Scientist: The target is a Fis family transcriptional regulator from Gammaproteobacteria.

Target sequence: MRKTDKKTENQLRVILTDVCNHALETYPGFQWLTHQVNYSSFPDSLRIVCVFDIRENLSHFLAEQGKPALDTLIHQKLNAAGIRLKKPASQIHYDTEESCALENNGQWAERLR

Starting minibinder: QEEEENKLRMVTLIVRGFDDDGRPWEPYIYRRLRRRDLEEYIEEVRRAFSGRFRLQIDYEFSEQ

Backbone model:
Amino acid sequence: MRKTDKKTENQLRVILTDVCNHALETYPGFQWLTHQVNYSSFPDSLRIVCVFDIRENLSHFLAEQGKPALDTLIHQKLNAAGIRLKKPASQIHYDTEESCALENNGQWAERLR
Amino acid sequence: QEEEENKLRMVTLIVRGFDDDGRPWEPYIYRRLRRRDLEEYIEEVRRAFSGRFRLQIDYEFSEQ
Repeated sequence: MRKTDKKTENQLRVILTDVCNHALETYPGFQWLTHQVNYSSFPDSLRIVCVFDIRENLSHFLAEQGKPALDTLIHQKLNAAGIRLKKPASQIHYDTEESCALENNGQWAERLR
Repeated sequence: QEEEENKLRMVTLIVRGFDDDGRPWEPYIYRRLRRRDLEEYIEEVRRAFSGRFRLQIDYEFSEQ
């Protein structure tokens, strides 16, 4: 990992911790988030996954325009740090613990490939 | 000898995954939970990612 990648990693950690705390206070059923990145093709490779507990709560979030709101918040915070996503709507994903349990036996490593 | 009061405090958990087999991604997990639930949740994470990543697990008490 290059030193510039380490700096970017630290920026993402600060930003995404802030996003996680906001989402926990704002959206019922929100549990955690994760990101994955290949620094050889950053920022296009950045993938963010926001995880809710059950499908019902995610459905409510989506029905109340939660995705545009949270995608915009994440995009704005990344932009403020100089990280410009070309396609934020396709780089930010939403999932549930329930779906991982049913589809992958709770194995997030498989599901997040 | 953790105080009972600390068990009710919120923590922010940060889990880093290191892929030893050439995968291009390094997952970061960000979660907030009560300190008393931390060990059980860490066990769940280890099961969910077991055998695929080397995990580094850190936490800090959240400011309130």

All structures and binding effects here are predicted from computer models, not measured.

Rate Ile14Thr+Glu44Lys as a modification to the binder.

Colleague: Beneficial, most likely, and it becomes the working design. Ile14 packs against the target's Arg13, whereas threonine only grazes target Thr17. Neither residue at binder position 44 makes a steady contact, so the contacts don't explain the gain.

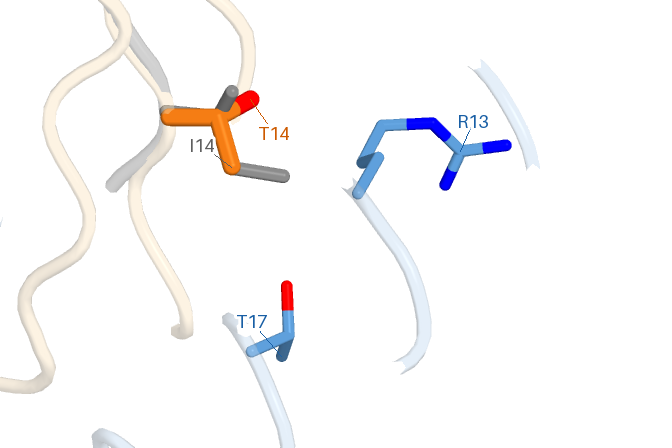
Ile14Thr beside Arg13 and Thr17, with the old side chain gray, the new one orange and target residues blue. Each close-up shows one of several predicted models, with close polar atoms joined by dashes; the description keeps to bonds found in a majority of the models.

Scientist: Explain what Trp25Val+Arg31Val does.

Colleague: It's predicted to impair binding severely. Trp25 packs on target Gln36, while Arg31 hydrogen-bonds to target Gln31 and rests against it and Trp32. With both valines, the binder has no reliable placement, and either edit could be responsible.

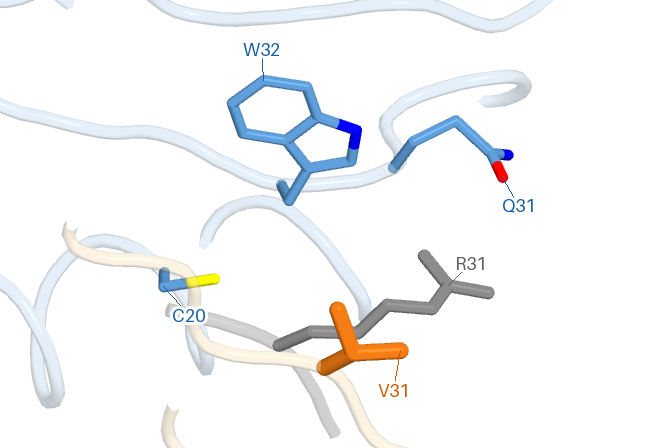
Arg31Val with target Cys20, Gln31 and Trp32.

Scientist: What's the verdict on Tyr41Leu?

Colleague: Very unfavourable, with no convincing complex predicted. Tyr41, in the binder's second helix, only brushes target Trp32. That hardly explains the loss, though the ring may support the binder's own fold.

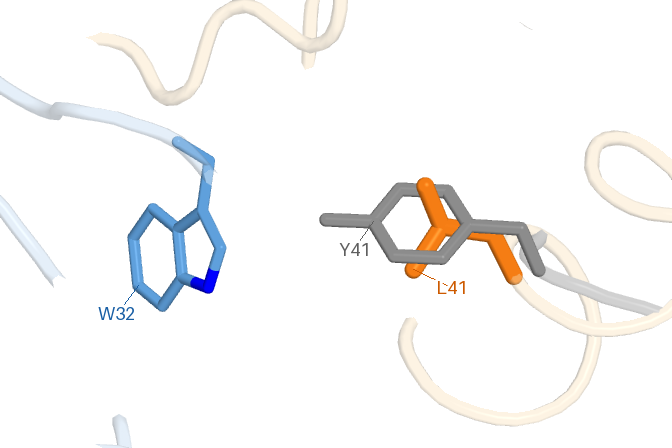
Tyr41Leu near target Trp32, overlaid on the earlier pose.

Scientist: How would you rate Ile29Leu+Ala48Ile?

Colleague: Very harmful, most likely, and the binding position becomes uncertain. Ile29, on the binder's second strand, packs against target Trp32. Ala48, in the second helix, touches target Trp108 and makes backbone hydrogen bonds with it and Ala109. Isoleucine might crowd that close approach, but the two edits aren't separated.

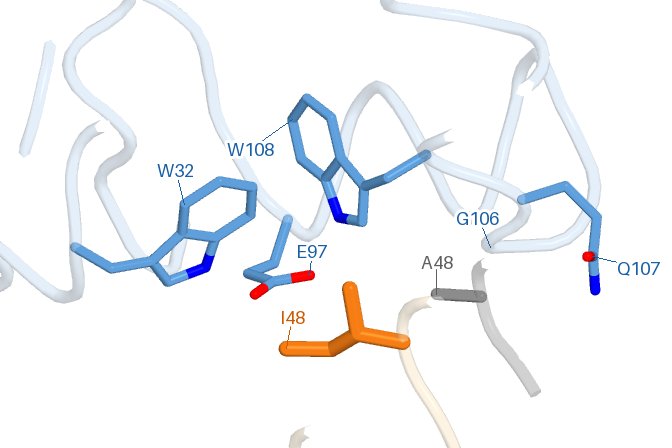
Ala48Ile with target Glu97, Gln107 and Trp108.

Scientist: What does Ile29Ala+Arg47Glu do?

Colleague: It greatly weakens predicted binding, leaving no settled arrangement. Alanine removes most of the side chain that meets target Trp32. Glutamate reverses the charge at Arg47, which has a backbone hydrogen bond with target Gln107. Either could matter.

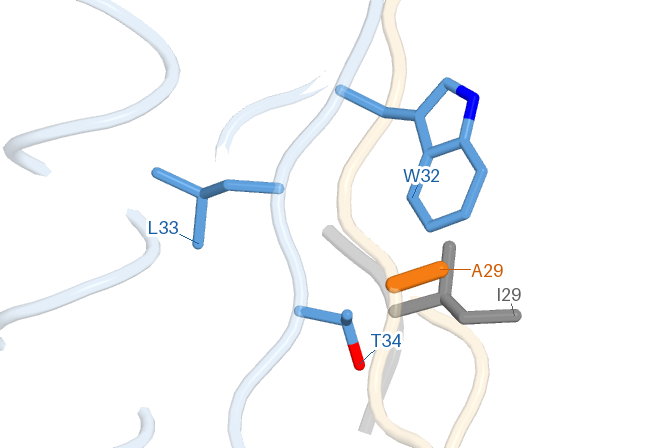
Ile29Ala with target Trp32, Leu33 and Thr34.

Scientist: And the verdict on Arg31Val alone?

Colleague: Highly favourable: predicted binding improves greatly, and this becomes the working design. Valine gives up the hydrogen bonds to target Gln31 but still packs on Trp32. Elsewhere, binder Met10 gains packing against target Thr17, Cys20 and Asn21, while binder Arg16 loses its salt bridge to target Glu9. Valine suits strands and may seat this one better. The result also points to Trp25Val as the problem in the earlier pair.

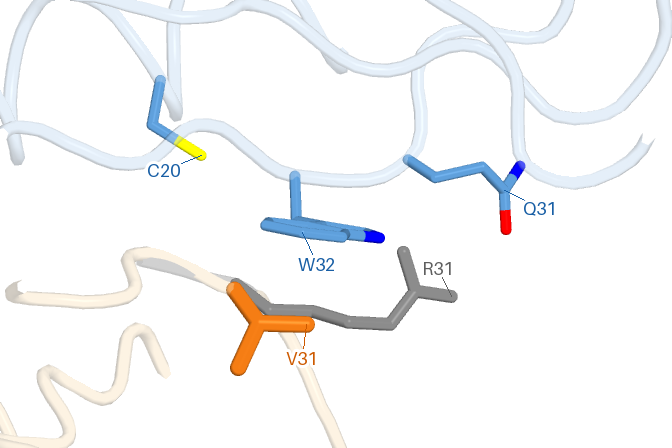
Arg31Val beside target Cys20, Gln31 and Trp32.

Scientist: Rate Tyr28Ile.

Colleague: Most likely very harmful, with no dependable fit to the target. Tyr28 hydrogen-bonds to target Glu9, packs on Glu9 and His35, and forms backbone bonds with the target strand at Thr34 and His35. Isoleucine has neither ring nor hydroxyl, which probably undermines that anchor.

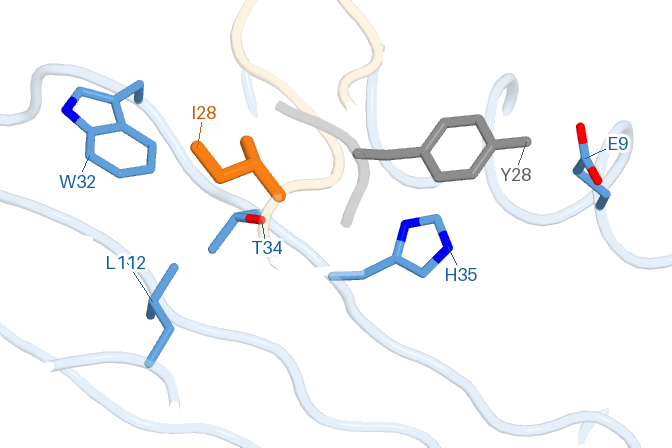
Tyr28Ile overlaid on the earlier pose, with target Glu9, Thr34 and His35.

Scientist: Explain the effect of Phe49Tyr+Arg52Ile.

Colleague: It's expected to impair binding badly, and no clear binding mode emerges. Phe49 packs into the target's hydrophobic patch of Trp108, Ala109 and Leu112, where a hydroxyl may be costly to bury. Binder Arg52 touches that same Ala109 and hydrogen-bonds to its backbone, a bond isoleucine's side chain can't make. I can't divide the blame.

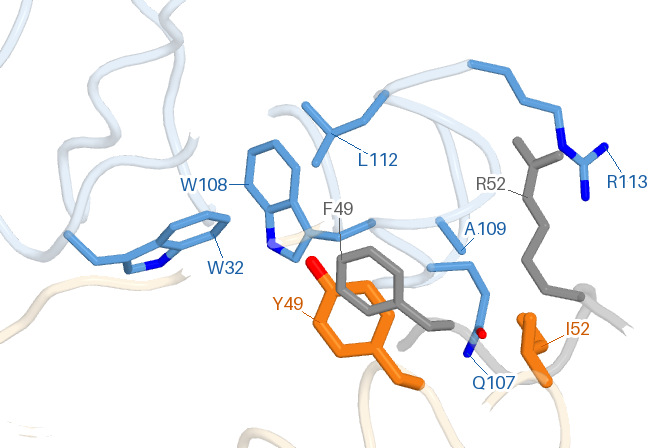
Phe49Tyr+Arg52Ile with target Trp108, Ala109, Leu112 and Arg113.

Scientist: What's the verdict on Ala48Ile+Ser62Asp?

Colleague: Strongly unfavourable, with the modelled placement again in doubt. Ser62 only skims target Thr17, whereas Ala48 sits tight against target Trp108. Ala48Ile appearing in another poor variant makes crowding plausible, though the added negative charge could contribute.

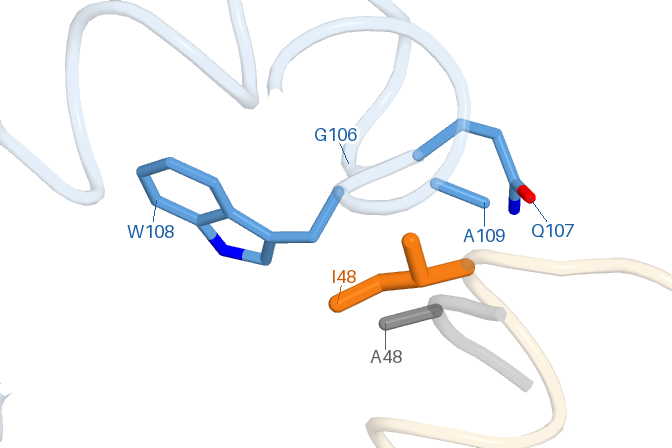
Ala48Ile overlaid on the earlier pose, near target Gln107, Trp108 and Ala109.

Scientist: How does Pro27Phe+Arg52Glu rate?

Colleague: Neutral, most likely, so it isn't kept. Phenylalanine retains proline's contact with target Gln36 and reaches Leu112, which binder Phe49 stops touching. Glu52 trades the hydrogen bond to target Ala109 for a salt bridge with Arg113, and binder Lys44 pairs with target Glu97. However, binder Trp25 loses a hydrogen bond and some packing, and binder Glu26 nears the like-charged target Glu9. The gains and losses may cancel.

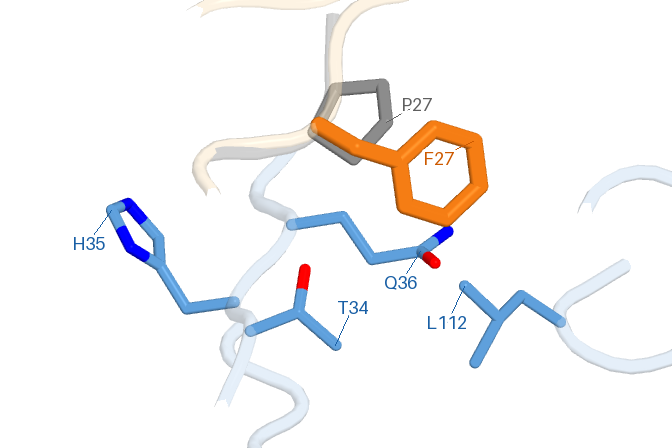
Pro27Phe with target Thr34, Gln36 and Leu112.

Scientist: What does Thr12Val+Trp25Val do?

Colleague: It sharply impairs predicted binding, and the model can't place the binder confidently. Thr12 only lightly contacts target Arg13 and Thr17. Trp25 now hydrogen-bonds to target Gln36 and packs on it and Ala109. Valine lacks that reach and the ring's hydrogen-bond donor, and the earlier comparison suggests Trp25Val is enough to explain the drop.

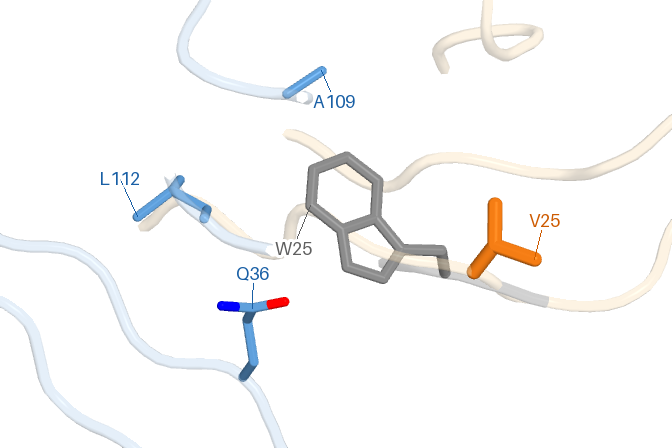
Trp25Val overlaid on the earlier pose, with target Gln36, Ala109 and Leu112.

Scientist: Your verdict on Arg47Met+Ala48Leu?

Colleague: Very unfavourable in the prediction, with no trustworthy docking position. These neighbours make backbone bonds with the target stretch from Gln107 to Ala109. Methionine removes a charge and leucine adds bulk. Every enlargement of Ala48 so far fares badly, although always alongside another edit.

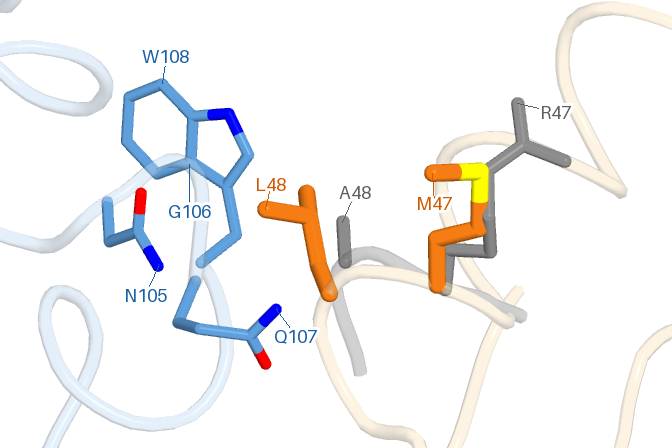
Arg47Met+Ala48Leu overlaid on the earlier pose, near target Gly106, Gln107 and Trp108.

Scientist: Rate Ser62Met.

Colleague: Most likely neutral, and the working design stays as it is. Serine has only a glancing contact with target Thr17, while methionine packs on both Thr17 and Arg13. Extra contact from this position near the binder's end apparently adds little.

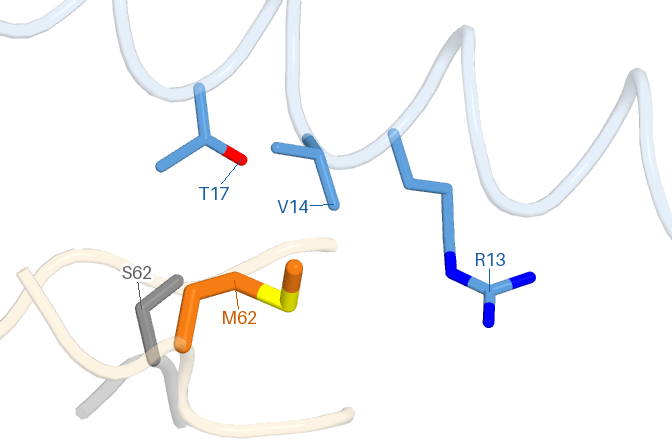
Ser62Met with target Arg13, Val14 and Thr17.

Scientist: Explain what Tyr30Phe+Arg47Gln does.

Colleague: It substantially weakens predicted binding, and the binder shifts. Tyr30 nestles between the target's helix and strand, against Arg13, Leu16, Thr17, Cys20, Leu33 and His35. It hydrogen-bonds to His35 and pairs backbones with Leu33. Phenylalanine instead lies against target Glu9, Arg13 and His35, with a backbone bond to Thr34. Gln47 loses the link to target Gln107. The missing hydroxyl may help set the strand's alignment, but that edit isn't isolated.

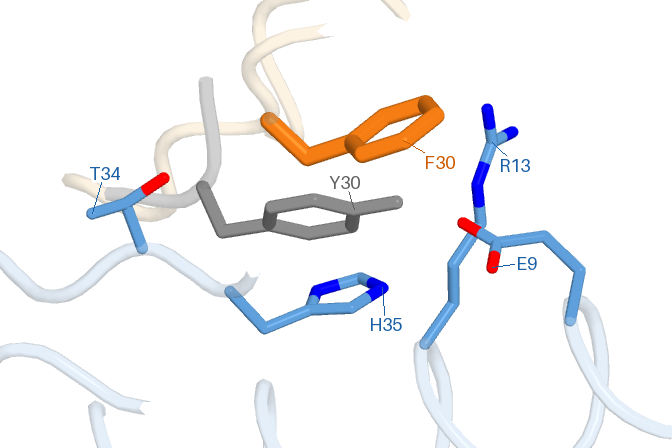
Tyr30Phe with target Glu9, Arg13, Thr34 and His35, the old binder overlaid on the new pose.

Scientist: What's the verdict on Tyr30His+Arg32Gln?

Colleague: Unfavourable, with much weaker binding expected. Histidine keeps the bonds to target Leu33 and His35 and adds one to Thr17, but packs less widely. Gln32 still touches target Leu24 but loses arginine's salt bridge to Glu25. Binder Met10 also loses its packing on the target helix. Hydrogen bonds alone seem unable to preserve this region's fit.

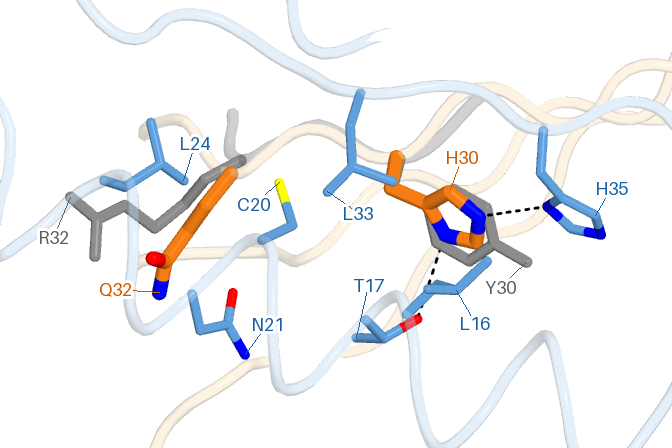
Tyr30His+Arg32Gln with target Leu16, Thr17, Cys20, Leu24 and His35.

Scientist: How would you rate Pro27Val+Gly51Ser?

Colleague: Beneficial, most likely, and both edits are kept. Valine extends proline's packing on target Gln36 to Thr34 and should suit a strand better. In the binder's loop, glycine barely reaches target Gln107, whereas serine hydrogen-bonds to Glu110. Either could drive the gain, which comes despite binder Trp25 losing its bond to target Gln36 and its contact with Ala109.

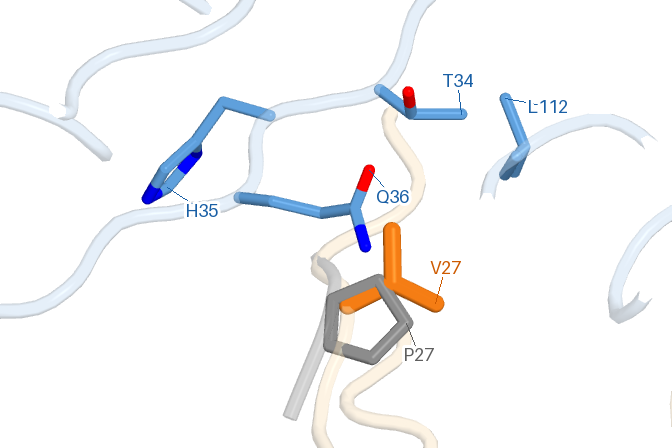
Pro27Val with target Thr34, His35, Gln36 and Leu112.

Scientist: Which design is best overall?

Colleague: That one, carrying Ile14Thr+Pro27Val+Arg31Val+Glu44Lys+Gly51Ser. It's predicted to bind far better than the start, with a confidently modelled interface.

Final sequence: QEEEENKLRMVTLTVRGFDDDGRPWEVYIYVRLRRRDLEEYIEKVRRAFSSRFRLQIDYEFSEQ

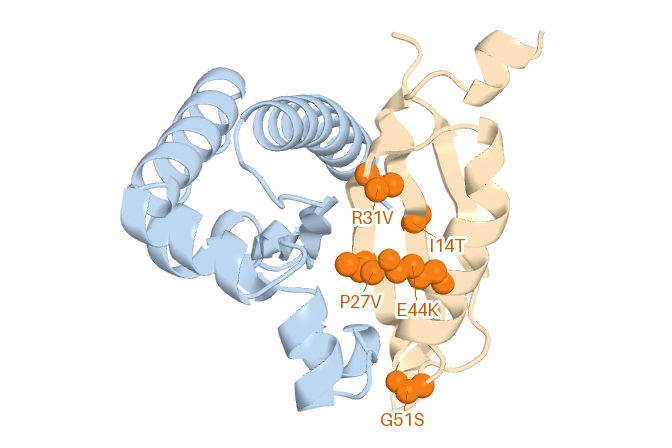
The final complex, with the target pale blue, the binder pale orange and side chains that differ from the start as orange spheres.

Scientist: So what does this target want from a binder?

Colleague: The predictions favor a strand paired with the target's Leu33 to His35. On the binder, that means tyrosines at 28 and 30, combining aromatic packing with hydrogen bonds to target Glu9 and His35. Compact valine suits 31, against target Trp32, and appears to suit 27. Binder Met10 covers the target helix, and Arg32 offers a positive charge to target Glu25.

At the second patch, around target Trp108, they favor a small residue at binder position 48, phenylalanine at 49, and polar neighbours bonding to target Gln107, Ala109 and Glu110.

They argue against Trp25Val, Tyr28Ile and Tyr41Leu, even though Trp25 ends up with no steady contact and Tyr41 makes very little. Enlarging Ala48 or replacing Ile29, Tyr30 or Arg47 also looks risky, but that evidence comes only from paired edits.